# Reshaping a minibinder for an Anaerobiospirillum thioredoxin family protein

Our target is a thioredoxin family protein from Anaerobiospirillum.

Target sequence: MVFTGLEQSLVGGVDERACSLDENAPLATVDAADEEMTEQEAASISSILVIGNGCRLCHELYRETLQATSMLGIACDVKHVTDVHEAKQYNITRNPALMVNGVVLCAALRLRSNDLAKLMTAFVKHGKIMC

Starting binder: NNSEEEARRAGSEAEEFFREYAEIMIDKYADLIREGDLTEEELEEIIEQLAANFPEHQRRIFRRFFREALRRQQ

Predicted starting complex, target first:
Amino acid sequence: MVFTGLEQSLVGGVDERACSLDENAPLATVDAADEEMTEQEAASISSILVIGNGCRLCHELYRETLQATSMLGIACDVKHVTDVHEAKQYNITRNPALMVNGVVLCAALRLRSNDLAKLMTAFVKHGKIMC
Amino acid sequence: NNSEEEARRAGSEAEEFFREYAEIMIDKYADLIREGDLTEEELEEIIEQLAANFPEHQRRIFRRFFREALRRQQ
Repeated sequence: MVFTGLEQSLVGGVDERACSLDENAPLATVDAADEEMTEQEAASISSILVIGNGCRLCHELYRETLQATSMLGIACDVKHVTDVHEAKQYNITRNPALMVNGVVLCAALRLRSNDLAKLMTAFVKHGKIMC
Repeated sequence: NNSEEEARRAGSEAEEFFREYAEIMIDKYADLIREGDLTEEELEEIIEQLAANFPEHQRRIFRRFFREALRRQQ
């Protein structure tokens, strides 16, 4: 006979300190920005490329970009372009580069996920400027 | 008329975006130059590549904000 009488989603009364899993989760929204990306805005991002030659900064930008898209609720996959022939077609001056919807948002930088989230949010909200 | 107001509003939004864009990125580029990992000539190339993302009439505005932000870091 099983045990469902304990609806212990919490483990003990002190679990409110441990139950705040969102304090450690990178999936928490970016509250400091206050410029919230809407579901429609997140869906407007249809292409995300991290382009480079496979150096350490390229991999770091890729990882930080993955985290930023998760923070923003963007469903678009992040493609890590490391093949030199494929990367050449994007005419990138310096590695690594982040390209969103065909627009180079940064180059020769590894931004942290918080900065990337701000950058992508600004891009989506002001994208008409670039078209 | 509406066309003048729309142009004025679009210009103001562009300046707001370029300022925010430059502020997010400029500290990082300044750090790279300070550490010797990027030269000023290389940064000029990067600025031109980023400016190419924008319609030609806005590229001068973008370059101005970005370079001014960089000077403030130096």

Every structure and binding outcome here is a computed prediction, with no affinity measurement behind it.

## Candidate 1

We begin in the binder's second helix. Taken together, tyrosine in place of Gln49 and phenylalanine in place of Leu50 appear to strongly disfavor predicted binding. Gln49 hydrogen-bonds to the target's Asn91 and Thr93, while Leu50 rests against its strand at Val104 and Cys106. The rings may crowd this surface, but without a reliable pose we cannot blame either one.

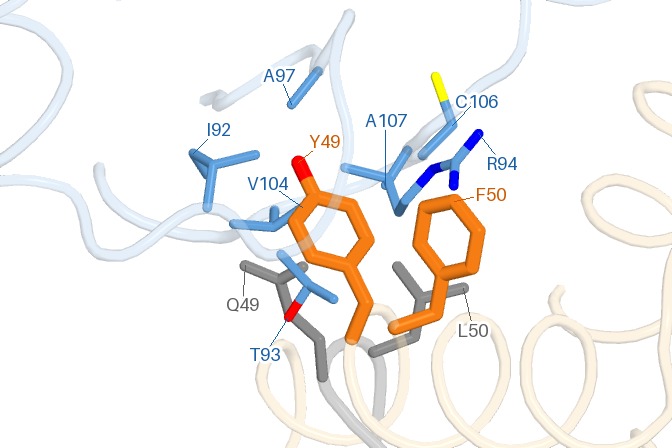
Tyr49 and Phe50 are overlaid on the earlier pose near target Thr93, Val104 and Cys106, with old side chains gray, new ones orange and target residues blue. Throughout, dashed lines are the polar contacts of just the one model drawn; the description keeps to bonds found in a majority of the models.

## Candidate 2

With glutamate in place of both Asp37 and Gln49, predicted binding is essentially unaffected. Position 37, in a binder loop, makes no lasting contact. Glu49 keeps a hydrogen bond to the target's Thr93 and forms a salt bridge with its Arg94, but binder Glu42 loses its own bridge there. We may simply be trading one for another.

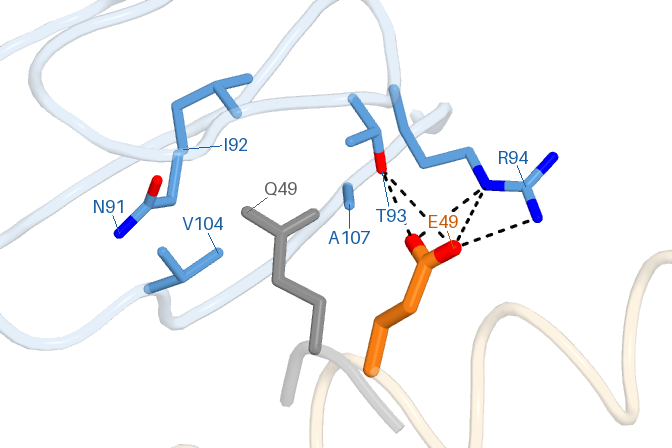
Glutamate in place of Gln49, near target Thr93 and Arg94.

## Candidate 3

Glutamine in place of Glu42 and phenylalanine in place of Leu50, both in the second helix, are predicted to be highly unfavorable for binding. No credible complex emerges. Glutamine removes the charge that pairs with the target's Arg94, and phenylalanine again adds bulk beside its Val104. Either could matter.

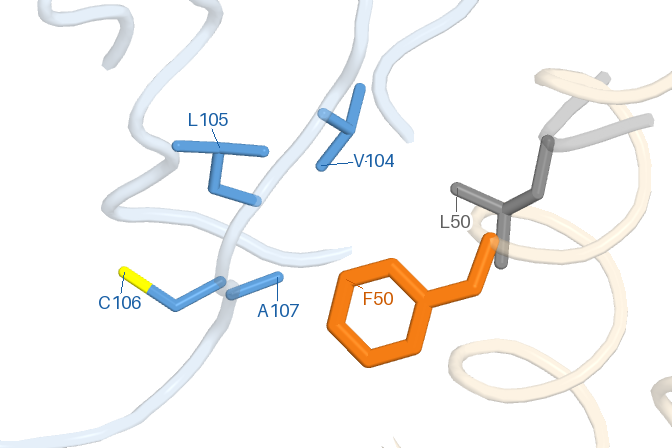
Phenylalanine in place of Leu50, near target Val104 and Cys106.

## Candidate 4

Our model suggests that glycine in place of Glu5 hardly affects recognition of the target. Neither residue holds a contact from this early part of the first helix. Binder Phe18 does slip off the target's Ile129, apparently at little cost.

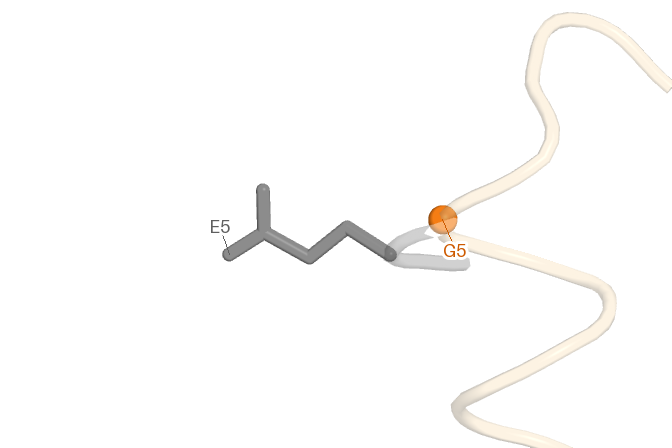
Glycine in place of Glu5, with the old binder overlaid on the new pose and no target residue close enough to draw.

## Candidate 5

Putting lysine in place of Phe17 and isoleucine in place of Phe18 badly hurts predicted binding. From the first helix, Phe17 covers the target's Ala122, His126, Ile129 and Met130, and Phe18 also reaches Ile129. The variant has no dependable pose. A charge on this largely nonpolar patch is a plausible cause, though we have changed both rings at once.

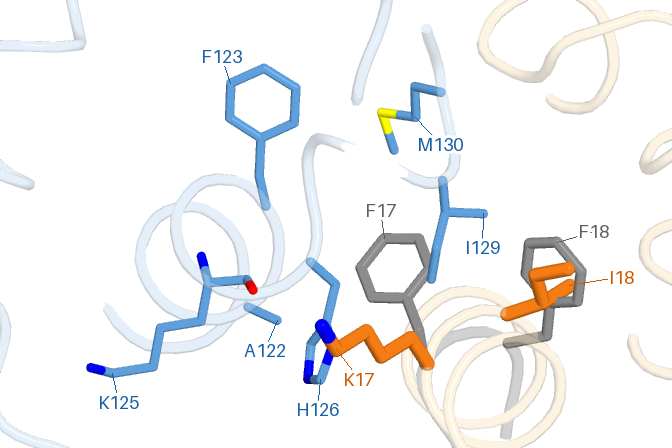
Lys17 and Ile18 are overlaid on the earlier pose near target Ala122, His126 and Ile129.

## Candidate 6

As a pair, phenylalanine in place of Gln49 and glutamine in place of Asn53 appear to favor binding in the prediction. Phe49 exchanges hydrogen bonds for packing against the target's Ile92 and Val104. One helical turn along, Gln53 preserves the hydrogen bond to the Val104 backbone. Covering nonpolar surface may explain the gain, although the credit belongs to the pair. We carry both forward in the best design so far.

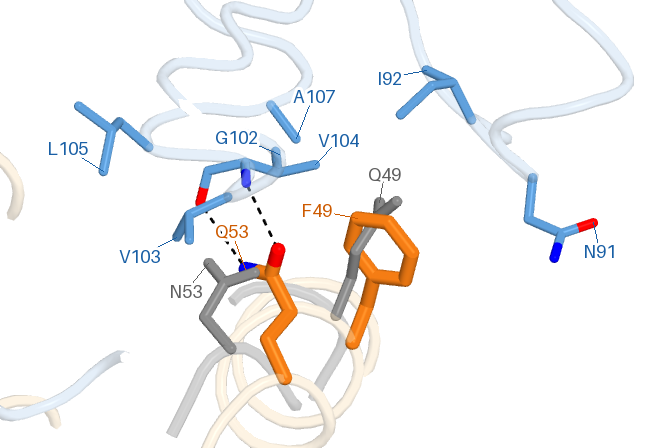
Phe49 and Gln53 replace Gln49 and Asn53 near target Ile92, Val103 and Val104.

## Candidate 7

With arginine in place of Glu16 and glutamate in place of Asp37, computed binding is about the same. Arg16, in the first helix, still leans on the target's His126 and adds a salt bridge to its Glu35, while position 37 stays clear. So a new salt bridge need not bring a gain, perhaps because water competes for the charges. We keep neither replacement.

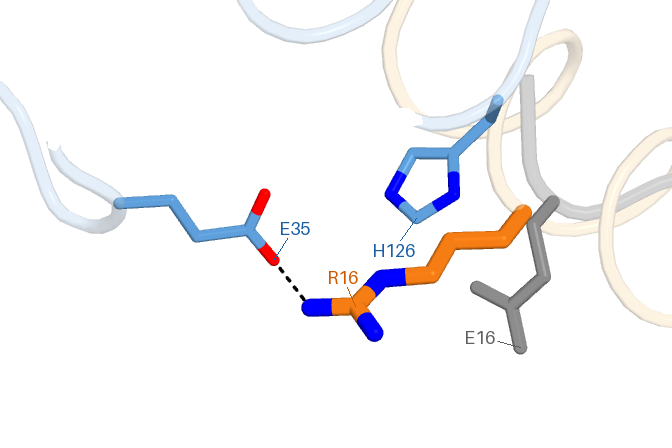
Arginine in place of Glu16, near target Glu35 and His126.

## Candidate 8

Leucine in place of Phe17 is predicted to be favorable for binding. It retains the ring's contacts with the target's Ala122, Phe123 and His126, and touches Lys128 instead of Ile129. Binder Tyr21 and Phe54 now reach Phe123 too. We can infer that a smaller, still hydrophobic side chain lets its neighbors settle against the target helix. Leu17 joins the best design so far.

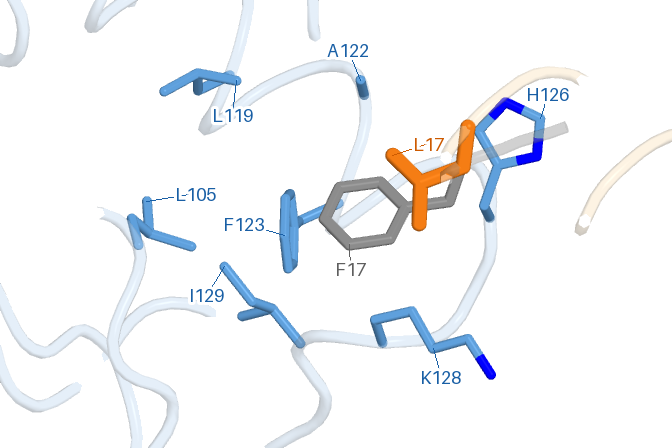
Leucine in place of Phe17, near target Ala122, Phe123, His126 and Lys128.

## Candidate 9

Our model suggests that glutamine in place of Met25 severely hinders recognition of the target. From the first helix, methionine lies against the target's Cys106, Leu109 and Leu111; with glutamine, no convincing pose remains. The two are similar in length, so the likely problem is a polar amide in an oily site.

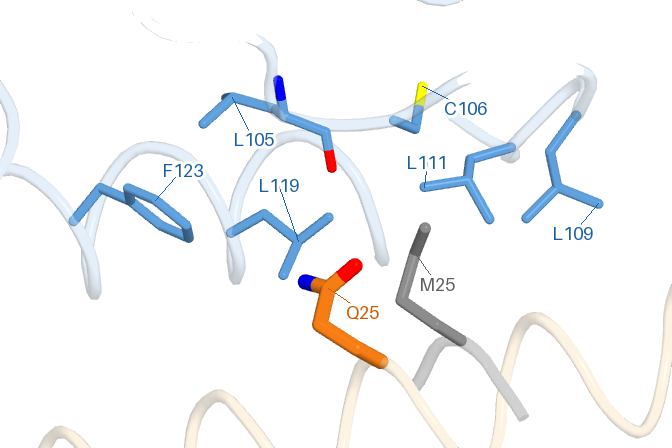
Glutamine in place of Met25, overlaid on the earlier pose near target Cys106, Leu109 and Leu111.

## Candidate 10

Introducing tryptophan in place of Ile24 and phenylalanine in place of Leu50 sharply hurts predicted binding. Ile24, in the first helix, touches the target's Asp115, and Leu50 touches its Val104. Once again, a variant carrying Phe50 cannot be placed reliably. That makes us suspect crowding at position 50, but Phe50 has always come with another replacement, and tryptophan is bulky too.

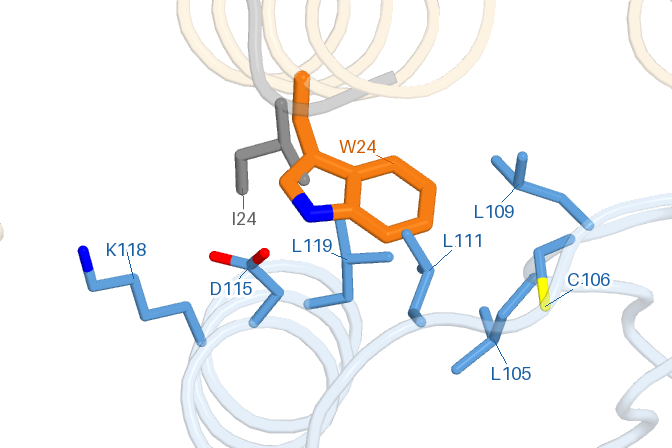
Tryptophan in place of Ile24, overlaid on the earlier pose near target Asp115, Lys118 and Leu119.

## Candidate 11

Taken together, glutamate in place of Leu17 and tyrosine in place of Asp37 appear to weaken predicted binding greatly. Of leucine's target partners, Glu17 keeps only His126. The binder shifts, and its Tyr21 leaves the target's Leu105. Whereas Asp37 merely grazed the target's Arg94, Tyr37 lies along its Asp22 and Asn24 to Pro26. Those new contacts apparently cannot make up for the lost packing.

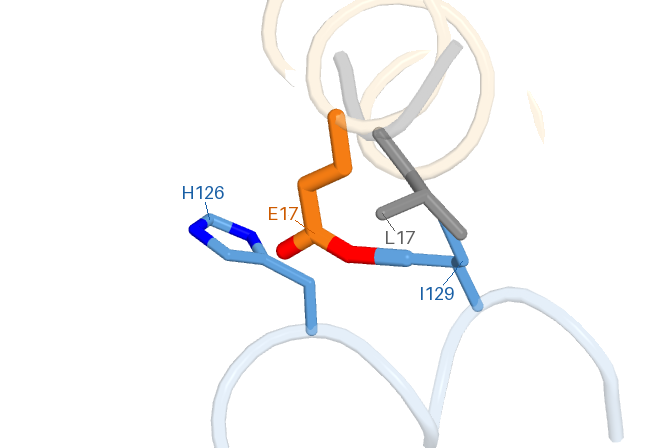
Glutamate in place of Leu17, near target His126 and Ile129, with the old binder overlaid on the new pose.

## Candidate 12

With leucine in place of Met25 and methionine in place of Phe49, modelled binding is largely unchanged. Leu25 touches only the target's Leu111, and Met49 keeps its Thr93 and Val104 but loses Ile92. Staying hydrophobic may be what makes these losses tolerable. We retain Met25 and Phe49.

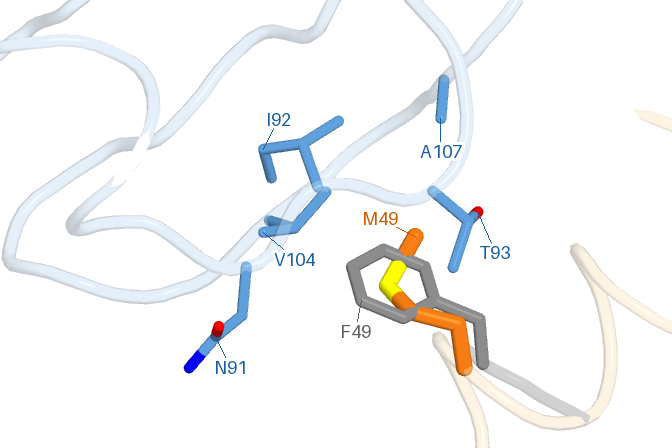
Methionine in place of Phe49, near target Ile92, Thr93 and Val104.

## Candidate 13

Lysine in place of Tyr21 and glutamine in place of Glu42 are, by prediction, very unfavorable for binding. Tyr21, in the first helix, hydrogen-bonds to the backbone of the target's Leu105 and nestles among Leu105, Leu119 and Phe123. Lysine is a poor chemical substitute, but Gln42 also gives up the salt bridge to target Arg94. We get no trustworthy pose and cannot separate the effects.

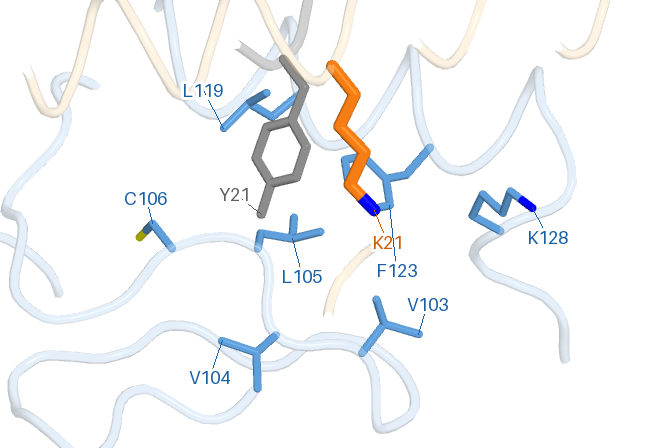
Lysine in place of Tyr21, overlaid on the earlier pose near target Leu105, Leu119 and Phe123.

## Candidate 14

Our model suggests that serine in place of Asp37, with methionine in place of Phe54, greatly hinders recognition. No well-defined complex forms. Both positions lie in binder loops, but Asp37 only brushes the target's Arg94, whereas Phe54 sits against its Phe123 and Lys128. Losing the flat, rigid ring is the likelier explanation, though untested alone.

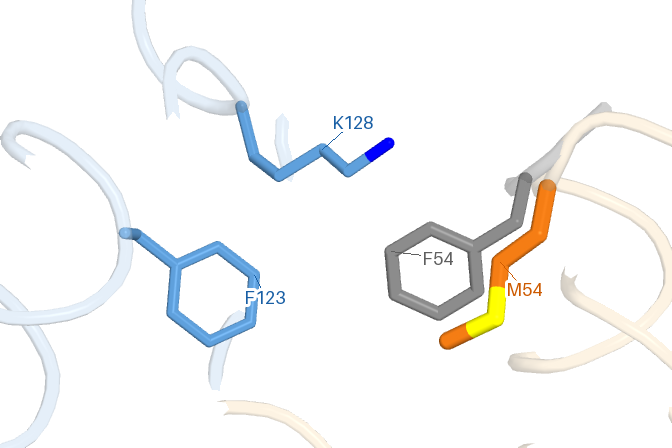
Methionine in place of Phe54, overlaid on the earlier pose near target Phe123 and Lys128.

## Candidate 15

The change to arginine in place of Gly11 and serine in place of Glu13 helps predicted binding. Ser13 keeps the backbone hydrogen bond to the target's His126 and replaces glutamate's packing there with a side-chain hydrogen bond. Arg11 makes no persistent contact, but may steady the first helix, since arginine suits helices better than glycine does. Either could contribute, and both enter the best design so far.

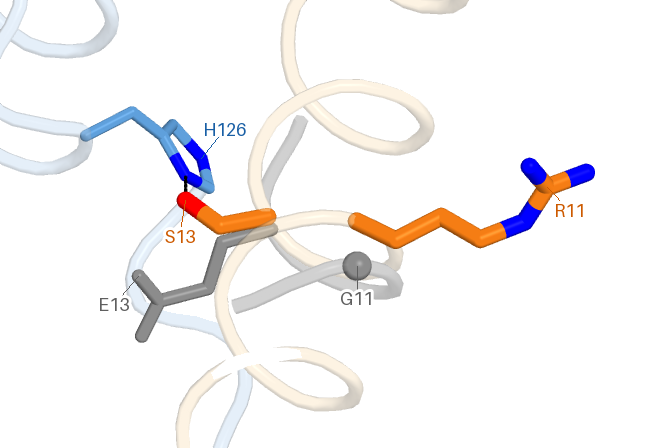
Arg11 and Ser13 replace Gly11 and Glu13, with target His126 shown.

## Candidate 16

In combination, glutamine in place of Met25 and arginine in place of Glu41 appear to strongly disfavor computed binding. The pose becomes unreliable. Glu41, in the second helix, has no regular target partner, while Met25 still covers the target's Cys106, Leu109 and Leu111. Gln25 alone gave this result earlier, so it is probably sufficient here.

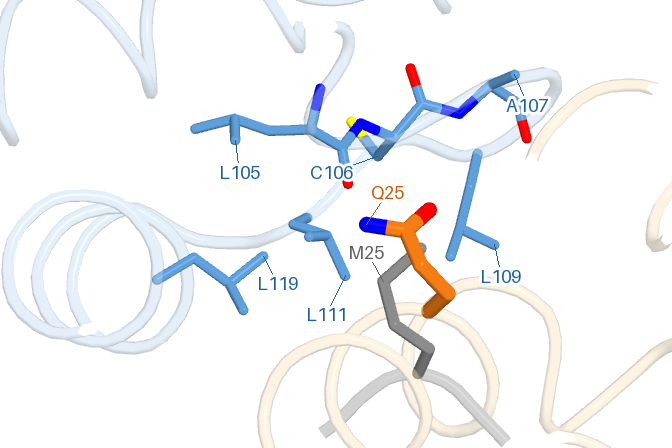
Glutamine in place of Met25, overlaid on the earlier pose near target Cys106, Leu109 and Leu111.

## Candidate 17

With valine in place of Glu20 and glutamate in place of Phe49, predicted binding is much worse. Val20, in the first helix, firms up a faint contact with the target's Ala122. Glu49 abandons the target's Ile92, Val104 and Ala107 for Thr93 and Arg94. The binder moves, and its Tyr21 loses the hydrogen bond to target Leu105. Glu49 was tolerated when it replaced glutamine; here it probably costs the packing that phenylalanine supplied, though Val20 may share the blame.

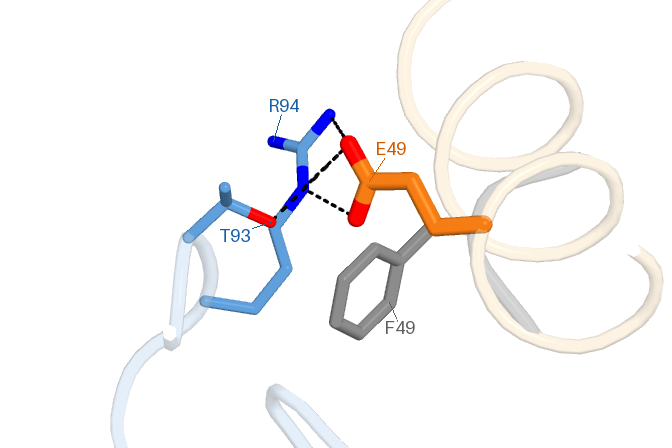
Glutamate in place of Phe49, near target Thr93 and Arg94, with the old binder overlaid on the new pose.

## Candidate 18

Glutamine in place of Leu32 is predicted to be highly unfavorable for binding. Late in the first helix, leucine only skims the target's Ala108 and Leu109. Glutamine hydrogen-bonds to the backbone of target Ala108 and Arg110, but the binder shifts: its Ser13 loses its bonds to target His126, and its Leu17 leaves target Lys128. New bonds at one end of the helix may be pulling the other out of position.

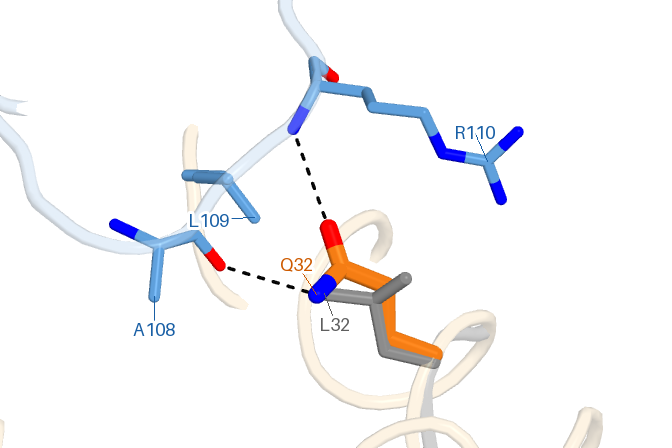
Glutamine in place of Leu32, near target Ala108, Leu109 and Arg110, with the old binder overlaid on the new pose.

## What this target wants

Our best design overall is candidate 15, carrying Arg11, Ser13, Leu17, Phe49 and Gln53. It is predicted to bind far better than the starting binder, with a confidently modelled interface.

Final binder: NNSEEEARRARSSAEELFREYAEIMIDKYADLIREGDLTEEELEEIIEFLAAQFPEHQRRIFRRFFREALRRQQ

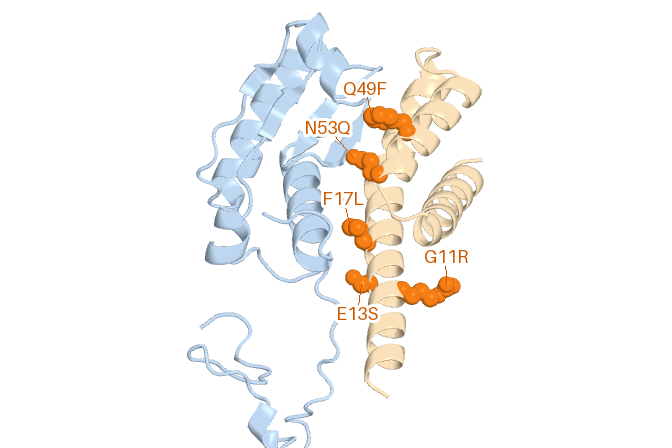
The final complex, with the target pale blue, the binder pale orange and side chains that differ from the start as orange spheres.

The predictions favor a hydrophobic face spanning the target's strand around Val104 and its helix around Phe123. In the binder's first helix, that means leucine rather than phenylalanine at 17 and a nonpolar residue at 25, with methionine retained. These replacements were tested singly, so the evidence there is clearest. Paired replacements also support keeping Tyr21, Ile24, Leu50 and Phe54, and a hydrophobic residue such as phenylalanine at 49.

Polar groups in the favored design have specific partners. Binder Tyr21, Tyr29 and Gln53 hydrogen-bond to the target's backbone at Leu105, Ala107 and Val104, respectively. Binder Ser13 meets target His126, while binder Lys28 and Glu45 form salt bridges with target Asp115 and Arg94.

The predictions argue against glutamine at 25 or 32 and, less directly, against charge at 17 or 21, extra bulk at 24 or 50, and trading Phe49 for an acid. They give little reason to add a salt bridge or hydrogen bond for its own sake, especially when it moves the binder off the contacts it already has.